Substitutions in a nanobody against a YlxR family protein from Anaerolineae

Target, the YlxR family protein: MSGPTKRSRRPKHVPQRTCVVCREKTDKRQLTRIVYNDDVGVVVDPTGKLHGRGAYLCRKPTCWQKMAQGTVLDHALRTAIPPETKAELLHHYQTRLAIQPESVTGG

Starting nanobody, numbered sequentially along the chain: QVQLQESGGGLVQAGGSLRLSCAASGTSFSSYDMGWYRQAPGKQREWVAGISYDGKTNYADFVKGRFTISRDNAKNTVFLQMNSLKPEDTAVYYCNRLRVTPDWARSPWGKGTQVTVSS

The predicted pose of the binder on its target:
């Protein structure tokens, strides 16, 4: 006596990704996606909609500093990343992405 | 679409100062993160300084302490105050939107402004 098994419930899972620097796995909404493609080069992908090879970085400042000083991101994106692009990524993180206690916002 | 025009370069003796300007046309300048870049002959273009839409600044290590980036949103202008200039600062200087955001391809490079520092 065999019949179709009851269909499994709709999958419920939280998408998780690994920070390429510290290797910690967390909810991808806590991570920043950086993408490479031929059209735009290496850019931050805040919407997750850009096509291309992607890598994730967590919110820790030390991970972004290590990214800027090394080649972990180059390996993850399979492209050589110019030093100025890494410096721009770090600047973008420090000014737009870091979730630190509020500092003085005026000059 | 943003159009950019750099000015303020020139010939200056080592130890001198220059103030570069970047006039932006078009809409939404106040929402842009902006940067200064430079390219010396035979070298790759390099980022010099950045300023976010809300005025937060960062600098490349080689110019920190000597250069100050600022902006005036009412005039759609970004500035680079360069003090204690060295011959190694000789380059064409460019401004642009921060190039690691997905809209950078719509902001082509301007002609730049030549800075020449003599010893």
């Amino acid at each position: 006596m065999s019949g179709p098994t009851k269909r499994s419930r709709r999958p419920k899972h939280v998408p998780q990704r690994t920070c390429v620097v510290c290797r910690e796995k967390t909810d991808k909404r806590q991570l920043t996606r950086i993408v490479y493609n031929d059209d735009v080069g290496v850019v931050v992908d805040p919407t997750g909609k850009l096509h291309g090879r992607g890598a994730y970085l967590c919110r820790k400042p030390t991970c972004w500093q290590k990214m800027a000083q090394g080649t972990v991101l180059d390996h993850a994106l399979r492209t050589a990343i110019p030093p100025e692009t890494k410096a721009e990524l770090l600047h973008h993180y420090q000014t737009r992405l870091a979730i630190q206690p509020e500092s003085v916002t005026g000059g | 679409q943003v159009q950019l025009q750099e000015s303020g370069g020139g010939l200056v003796q080592a130890g001198g100062s220059l103030r570069l300007s970047c006039a932006a046309s078009g809409t939404s300048f106040s929402s842009y993160d902006m940067g200064w870049y430079r390219q010396a002959p035979g070298k790759q273009r390099e980022w010099v300084a950045g300023i976010s839409y809300d005025g937060k600044t960062n600098y490349a290590d080689f110019v920190k302490g000597r250069f100050t980036i600022s902006r005036d949103n009412a005039k759609n202008t970004v500035f680079l105050q360069m003090n204690s200039l060295k011959p190694e600062d000789t380059a064409v200087y460019y401004c642009n939107r921060l190039r690691v955001t997905p809209d950078w391809a719509r902001s082509p490079w301007g002609k730049g402004t030549q800075v020449t520092v003599s010893s």

The structures and outcomes here are all computed predictions, and none has been checked by experiment.

1. Grafting G50D onto the starting design, our first parent, is predicted to loosen its grip on the target sharply. G50 sits in the binder's CDR2 and only grazes target H91, in a helical stretch. With aspartate there, no reliable pose emerges. Glycine has no side chain, so a reasonable guess is that the site lacks room for one.

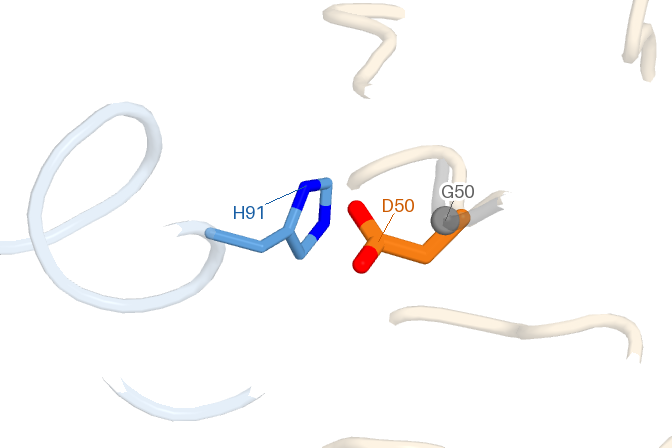
G50D near target H91, overlaid on the parent's pose, with the old residue in gray, the new one in orange and the target in blue. The close-ups each come from a single predicted structure, whose polar contacts are dashed; some don't hold up in repeat predictions, and the text doesn't count them.

2. With G50K in place, predicted binding is much weaker than for the parent. The glancing contact with target H91 again gives way to a complex that cannot be modelled with confidence. Since opposite charges fare alike, I suspect bulk, or the loss of glycine's backbone freedom, matters more than the sign of the charge.

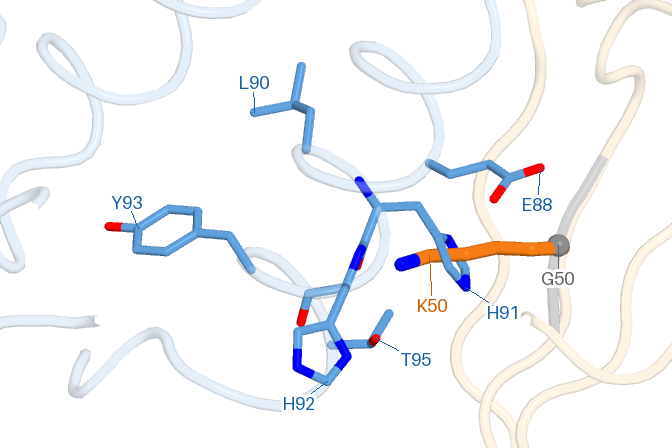
G50K overlaid on the parent's pose, with target E88, H91, H92 and T95.

3. Engineered into the parent, N58D greatly loosens computed binding. The binder's N58, in CDR2, hydrogen-bonds to target H91 and Q94 and rests against H91, whereas the variant has no dependable pose. Aspartate is nearly the same shape, so the likely trouble is its negative charge or its lack of the amide's hydrogen-bond donor.

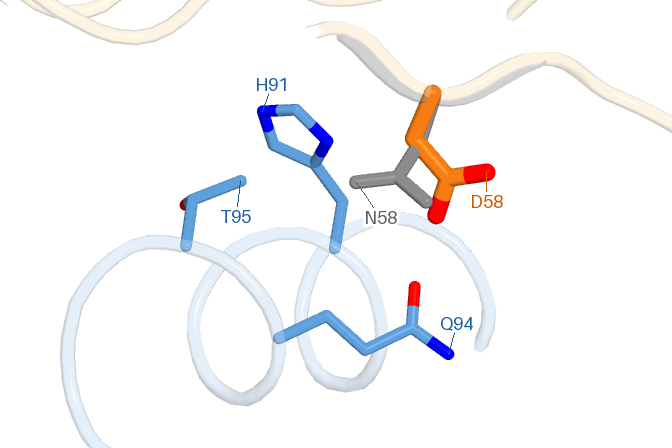
N58D overlaid on the parent's pose, with target H91, Q94 and T95.

4. D33A is predicted to be highly detrimental to binding relative to the parent. D33, in the binder's CDR1, forms a salt bridge with target R96. Alanine cannot pair with that arginine, and the binder's placement becomes uncertain, which suggests that the charge pair helps anchor the complex.

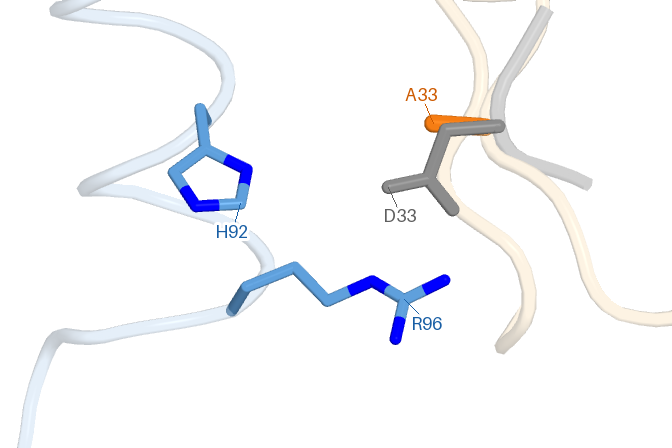
D33A overlaid on the parent's pose, with target H92 and R96.

5. Putting L98G into the parent severely weakens its modelled grip. The binder's L98, in CDR3, lies against target E88, H91 and H92; with glycine, no convincing pose is found. The substitution removes a hydrophobic side chain spanning a turn of the target helix and makes the loop more flexible, and either could contribute.

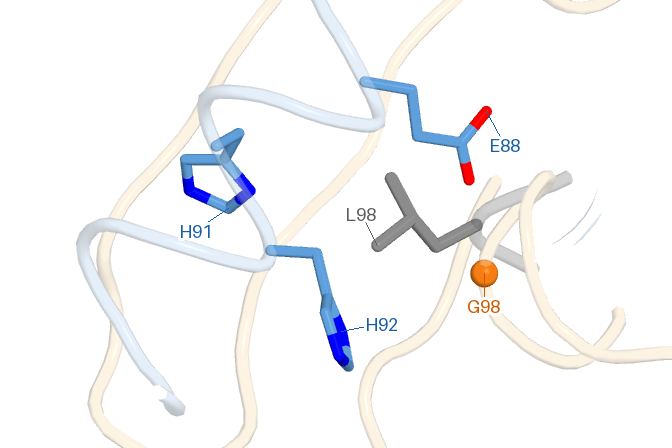
L98G with target E88, H91 and H92.

6. With T101L in place, predicted binding is stronger than for the parent. In CDR3, threonine only brushes target V43 and H92, while leucine settles against H92, probably because a larger nonpolar side chain reaches the ring more easily. Elsewhere, binder R45 gains a salt bridge with target E84, and binder S31 loses its backbone hydrogen bond to target R96. This variant becomes the parent.

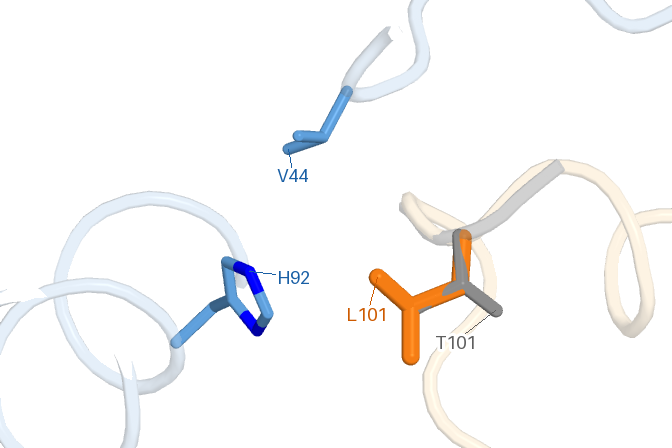
T101L with target V44 and H92.

7. Built into the new parent, G50T is predicted to loosen binding drastically. Where glycine skims target H91, threonine leaves the binder without a trustworthy pose. Even a fairly small, uncharged residue does poorly here, strengthening the case that the position needs glycine's size or flexibility.

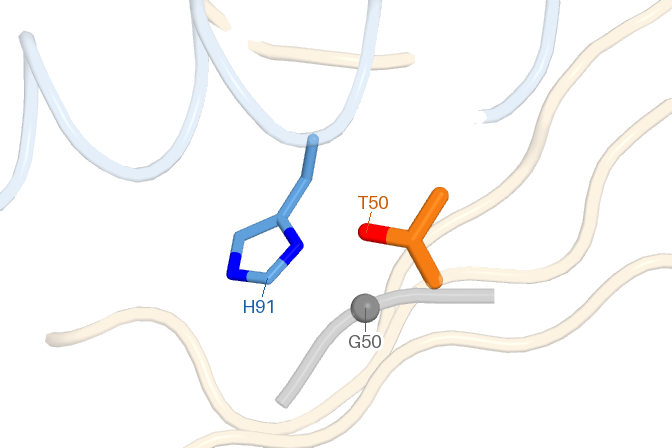
G50T beside target H91.

8. L101S is expected to be detrimental to binding relative to the parent. Leucine's packing against target H92 disappears, and serine finds no lasting contact in its place. Binder N58 also loses its hydrogen bond to target H91. Like the original threonine, serine may simply be too short to cover the target's H92.

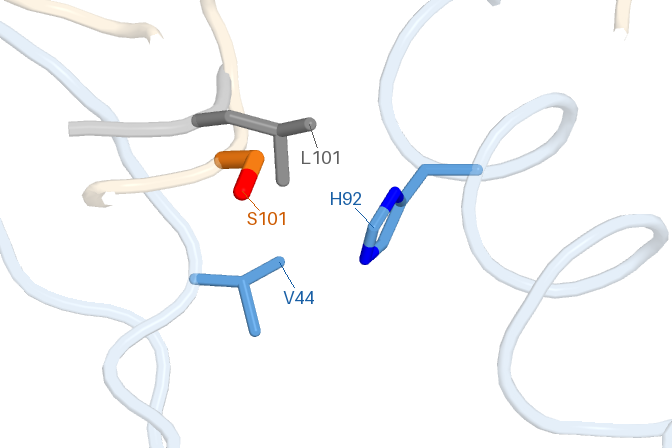
L101S with target V44 and H92.

9. Grafting V100I onto the parent improves its predicted grip. This CDR3 residue keeps its backbone-to-backbone hydrogen bond with target V44, on a strand, and its backbone hydrogen bond to target E88. Valine in the parent rests on target E88 and L89, and isoleucine extends that to T85 and H92. The extra carbon seems to fill space against the helix, although binder L101 gives up its own packing on target H92. V100I is carried forward with T101L.

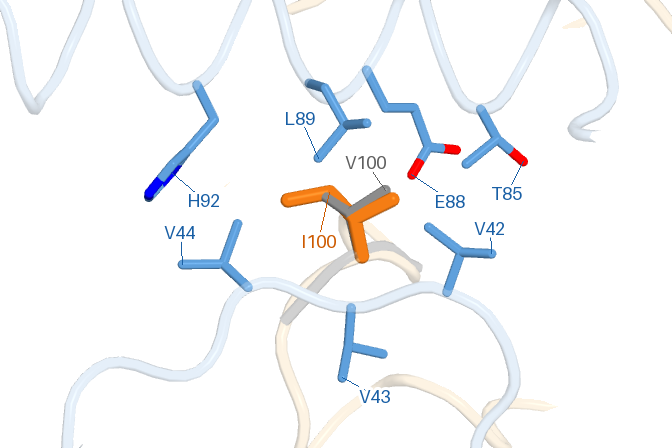
V100I with target V44, T85, E88, L89 and H92.

10. With G50H, S52T and Y53Q together in CDR2, computed binding is far weaker than for the parent. Binder H50 and Q53 make no persistent contact, so the tyrosine's packing against target R96 is gone. T52 merely grazes that arginine, whereas serine lay against target T95. Binder R45 and W47 come off target E84 and binder K56 off target T95, while binder R99 gains a salt bridge with target E88. Earlier trials make G50H the obvious suspect, but it is not isolated here.

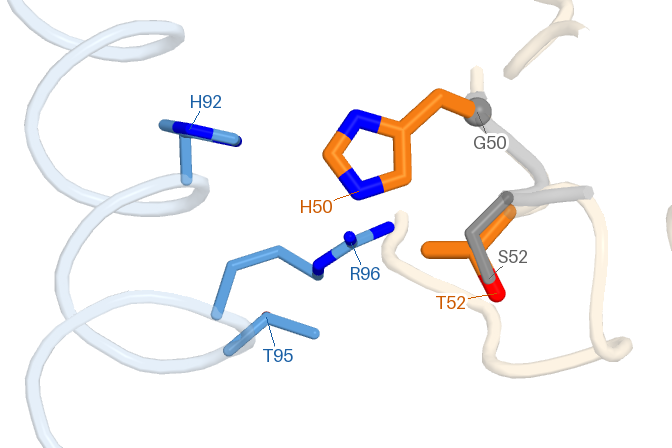
S52T and G50H with target H92, T95 and R96, the parent overlaid on the variant's pose.

11. Engineered into the parent, N58S loosens predicted binding. Serine still hydrogen-bonds to target H91 and Q94 but lacks asparagine's packing against them. Over in CDR3, binder A105 leaves target V40, and binder R106 loses a salt bridge with target D39. Keeping the local hydrogen bonds is apparently not enough in this parent, though the distant losses may share the blame.

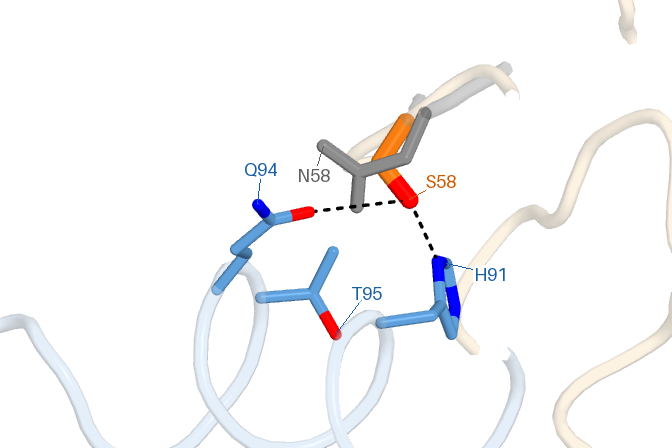
N58S with target H91, Q94 and T95.

12. N58A is predicted to be very damaging to binding relative to the parent. Alanine still touches target Q94, but the hydrogen bonds to H91 and Q94 vanish. Binder R45 and W47 lose their packing against target E84, as does binder Y53 against target R96. New contacts do not compensate: a hydrogen bond from binder D33 to target H91, and salt bridges from binder R106 to target E84 and E88. Alanine costs more than serine, which suggests that hydrogen bonding at this position matters.

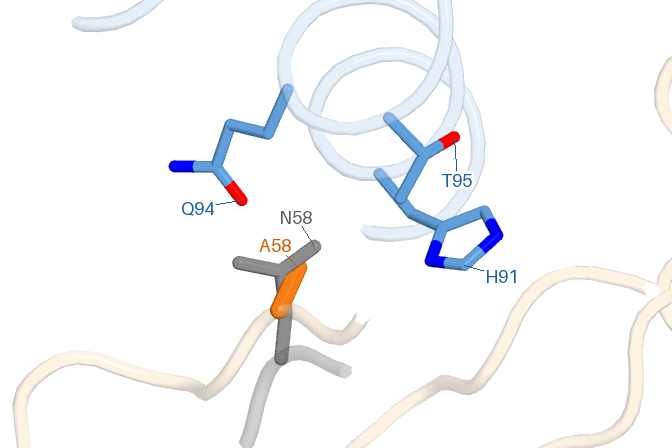
N58A with target H91, Q94 and T95.

13. Adding R99K, L101Y and D103E to the parent's CDR3 greatly improves its modelled grip. Leucine only brushes target V43 and H92 in this parent, whereas tyrosine lies against H92 and hydrogen-bonds to target H92 and R96. Binder K99 keeps the backbone hydrogen bond to target E88, and neither acid at binder position 103 holds a contact. Binder D33 gains a hydrogen bond to target H91, while packing is lost from binder R45 and W47 to target E84 and from binder N58 to target Q94. Tyrosine's ring and polar tip offer a plausible explanation, but the gain belongs to the set, and all three enter the parent.

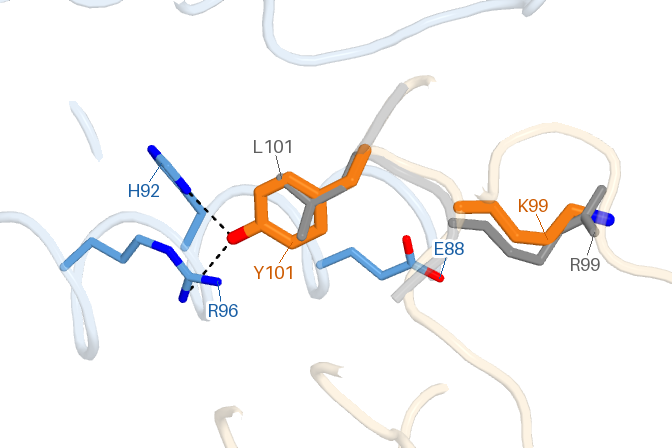
L101Y and R99K with target E88, H92 and R96.

14. With N58L, L98A and Y101F in place, predicted binding is much weaker than for the parent. Binder L58 rests on target H91, Q94 and T95 but cannot make asparagine's hydrogen bonds. A98 hardly reaches target E88, where leucine covered E88 and H91. F101 stays against target H92 without tyrosine's hydrogen bonds. The hydrogen bonds from binder D33 to target H91 and from the binder's I100 backbone to target E88 also go. Any of the three substitutions could contribute.

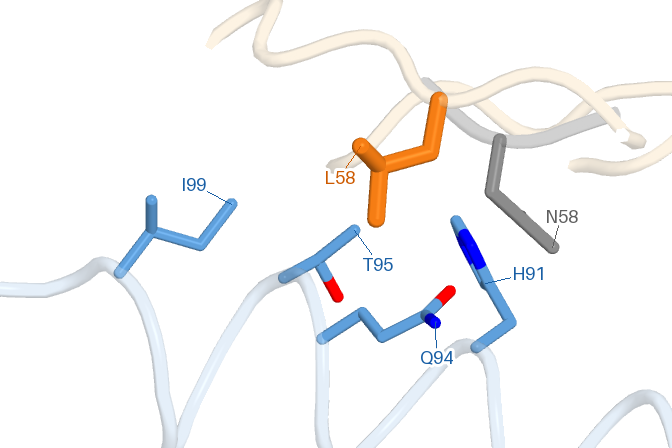
N58L with target H91, Q94 and T95.

15. Introduced alone into the parent, L98T sharply loosens computed binding. Threonine keeps contact with target E88 but not H91. The backbones of binder K99 and I100 lose their hydrogen bonds to target E88, and binder D33 loses its bond to target H91. Taken with L98G, this suggests that leucine's bulk both covers the helix and holds neighboring binder residues in position.

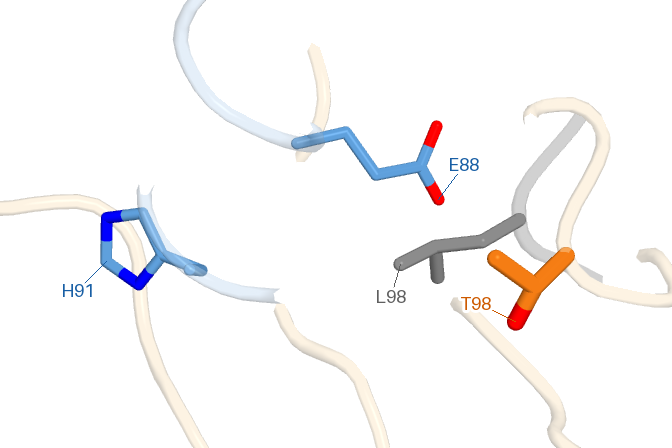
L98T with target E88 and H91.

16. Y53R is expected to be strongly detrimental to binding relative to the parent. The CDR2 tyrosine lies against target R96, and with arginine the complex has no well-defined pose. Repulsion between neighboring positive charges is a sensible inference, though there are no reliable new contacts to check it against.

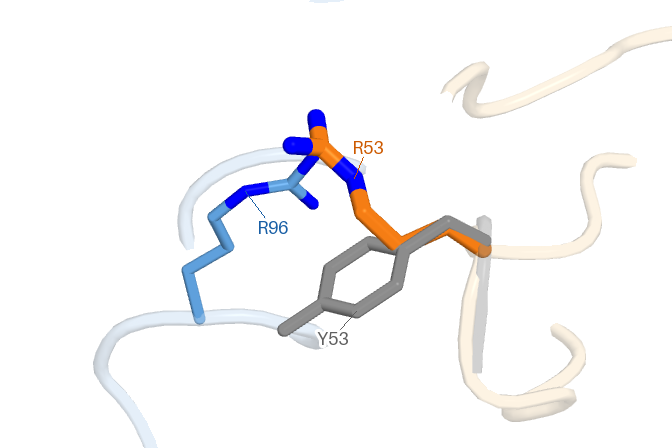
Y53R overlaid on the parent's pose, with target R96.

17. Grafting P102Y onto the parent leaves its predicted grip about the same. The CDR3 proline sits against target V43 and L50, while tyrosine contacts target V40 and L50. Hydrogen bonds from binder N58 to target Q94 and from binder Y101 to target R96 drop out. This hydrophobic patch appears to accept either ring, and the parent keeps proline.

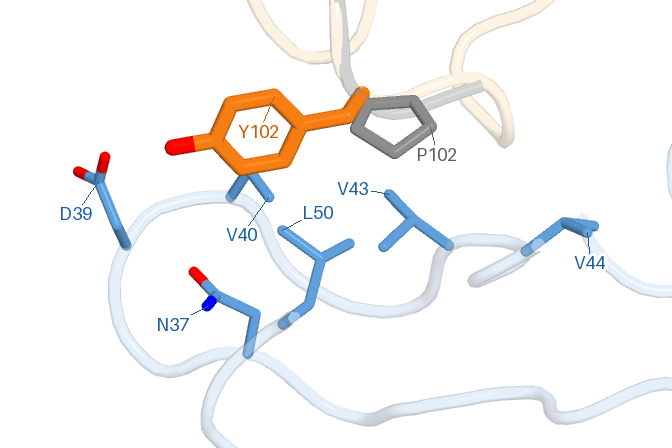
P102Y with target V40, V43 and L50.

18. With Y53S, K56I and N58S in CDR2, modelled binding is about the same as for the parent, which is retained. Binder S53 gives up the contact with target R96, I56 rests on target T95 as lysine does, and S58 keeps only the hydrogen bond to target H91. Recall that N58S alone hurts an earlier parent. Isoleucine or the revised CDR3 might offset that cost, but the contacts do not explain the difference.

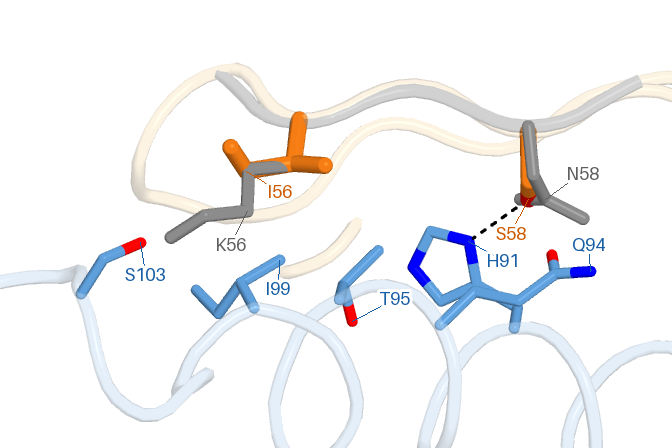
K56I and N58S with target H91, Q94 and T95.

19. Engineered together into the parent, L98G, K99R and Y101H greatly loosen predicted binding. The pose shifts, and binder G98 loses leucine's hold on target E88 and H91. R99 trades the backbone hydrogen bond to target E88 for glancing contacts, and H101 only skims target P46 and R96, with none of tyrosine's packing or hydrogen bonds. Binder D33 no longer hydrogen-bonds to target H91, nor binder N58 to target H91 and Q94. Target E84 now meets binder F62 but also lies near the like-charged binder E46. L98G is harmful alone in trial 5 and may suffice here, although the others could add to it.

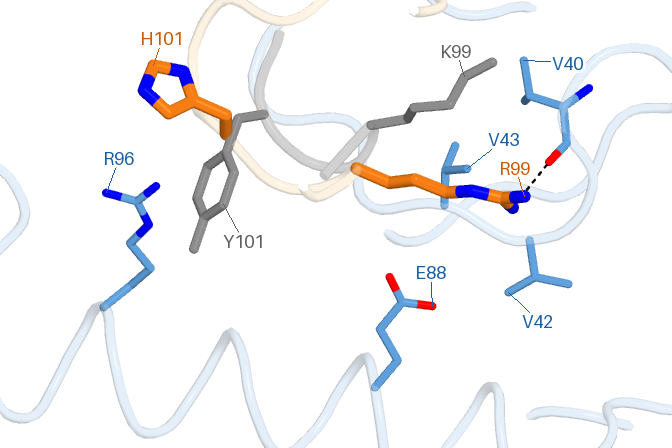
K99R and Y101H with target V42, V43, E88 and R96, the parent overlaid on the variant's pose.

The best design overall comes from trial 13. It carries R99K, V100I, T101Y and D103E relative to the start, has a confidently modelled interface, and is predicted to bind far better than the starting nanobody.

Its sequence: QVQLQESGGGLVQAGGSLRLSCAASGTSFSSYDMGWYRQAPGKQREWVAGISYDGKTNYADFVKGRFTISRDNAKNTVFLQMNSLKPEDTAVYYCNRLKIYPEWARSPWGKGTQVTVSS

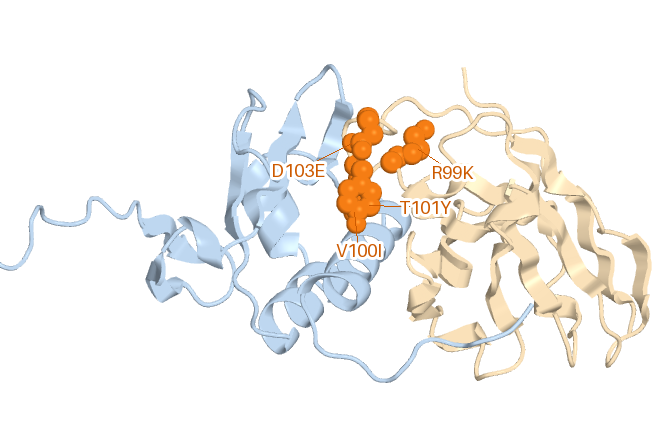
The whole final complex, with the target in pale blue, the binder in pale orange and side chains that differ from the start as orange spheres.

So what does this target want? The predictions favor a binder that covers the target's helical face from E84 to R96 with close packing and well-placed polar groups. In CDR3, that means leucine at 98 against target E88 and H91, and isoleucine at 100 against target E88, L89 and H92, with its backbone paired to target V44. Binder position 101 favors a larger side chain that reaches target H92: leucine beats threonine and serine, and the best combination has tyrosine, which also bonds to target R96. The binder's framework residues Y37 and W47 contact the same helical face, though no trial varies them.

In the other binder loops, the predictions favor aspartate at 33 to pair with target R96, glycine at 50, and a neutral hydrogen-bonding side chain at 58, preferably asparagine, for target H91 and Q94. There is some latitude at binder position 102, and at 53, 56 and 58 in the combination Y53S, K56I and N58S. The predictions argue against adding a side chain at 50, shrinking 98, removing the acid at 33, putting aspartate or alanine at 58, or placing arginine at 53 beside the target's R96.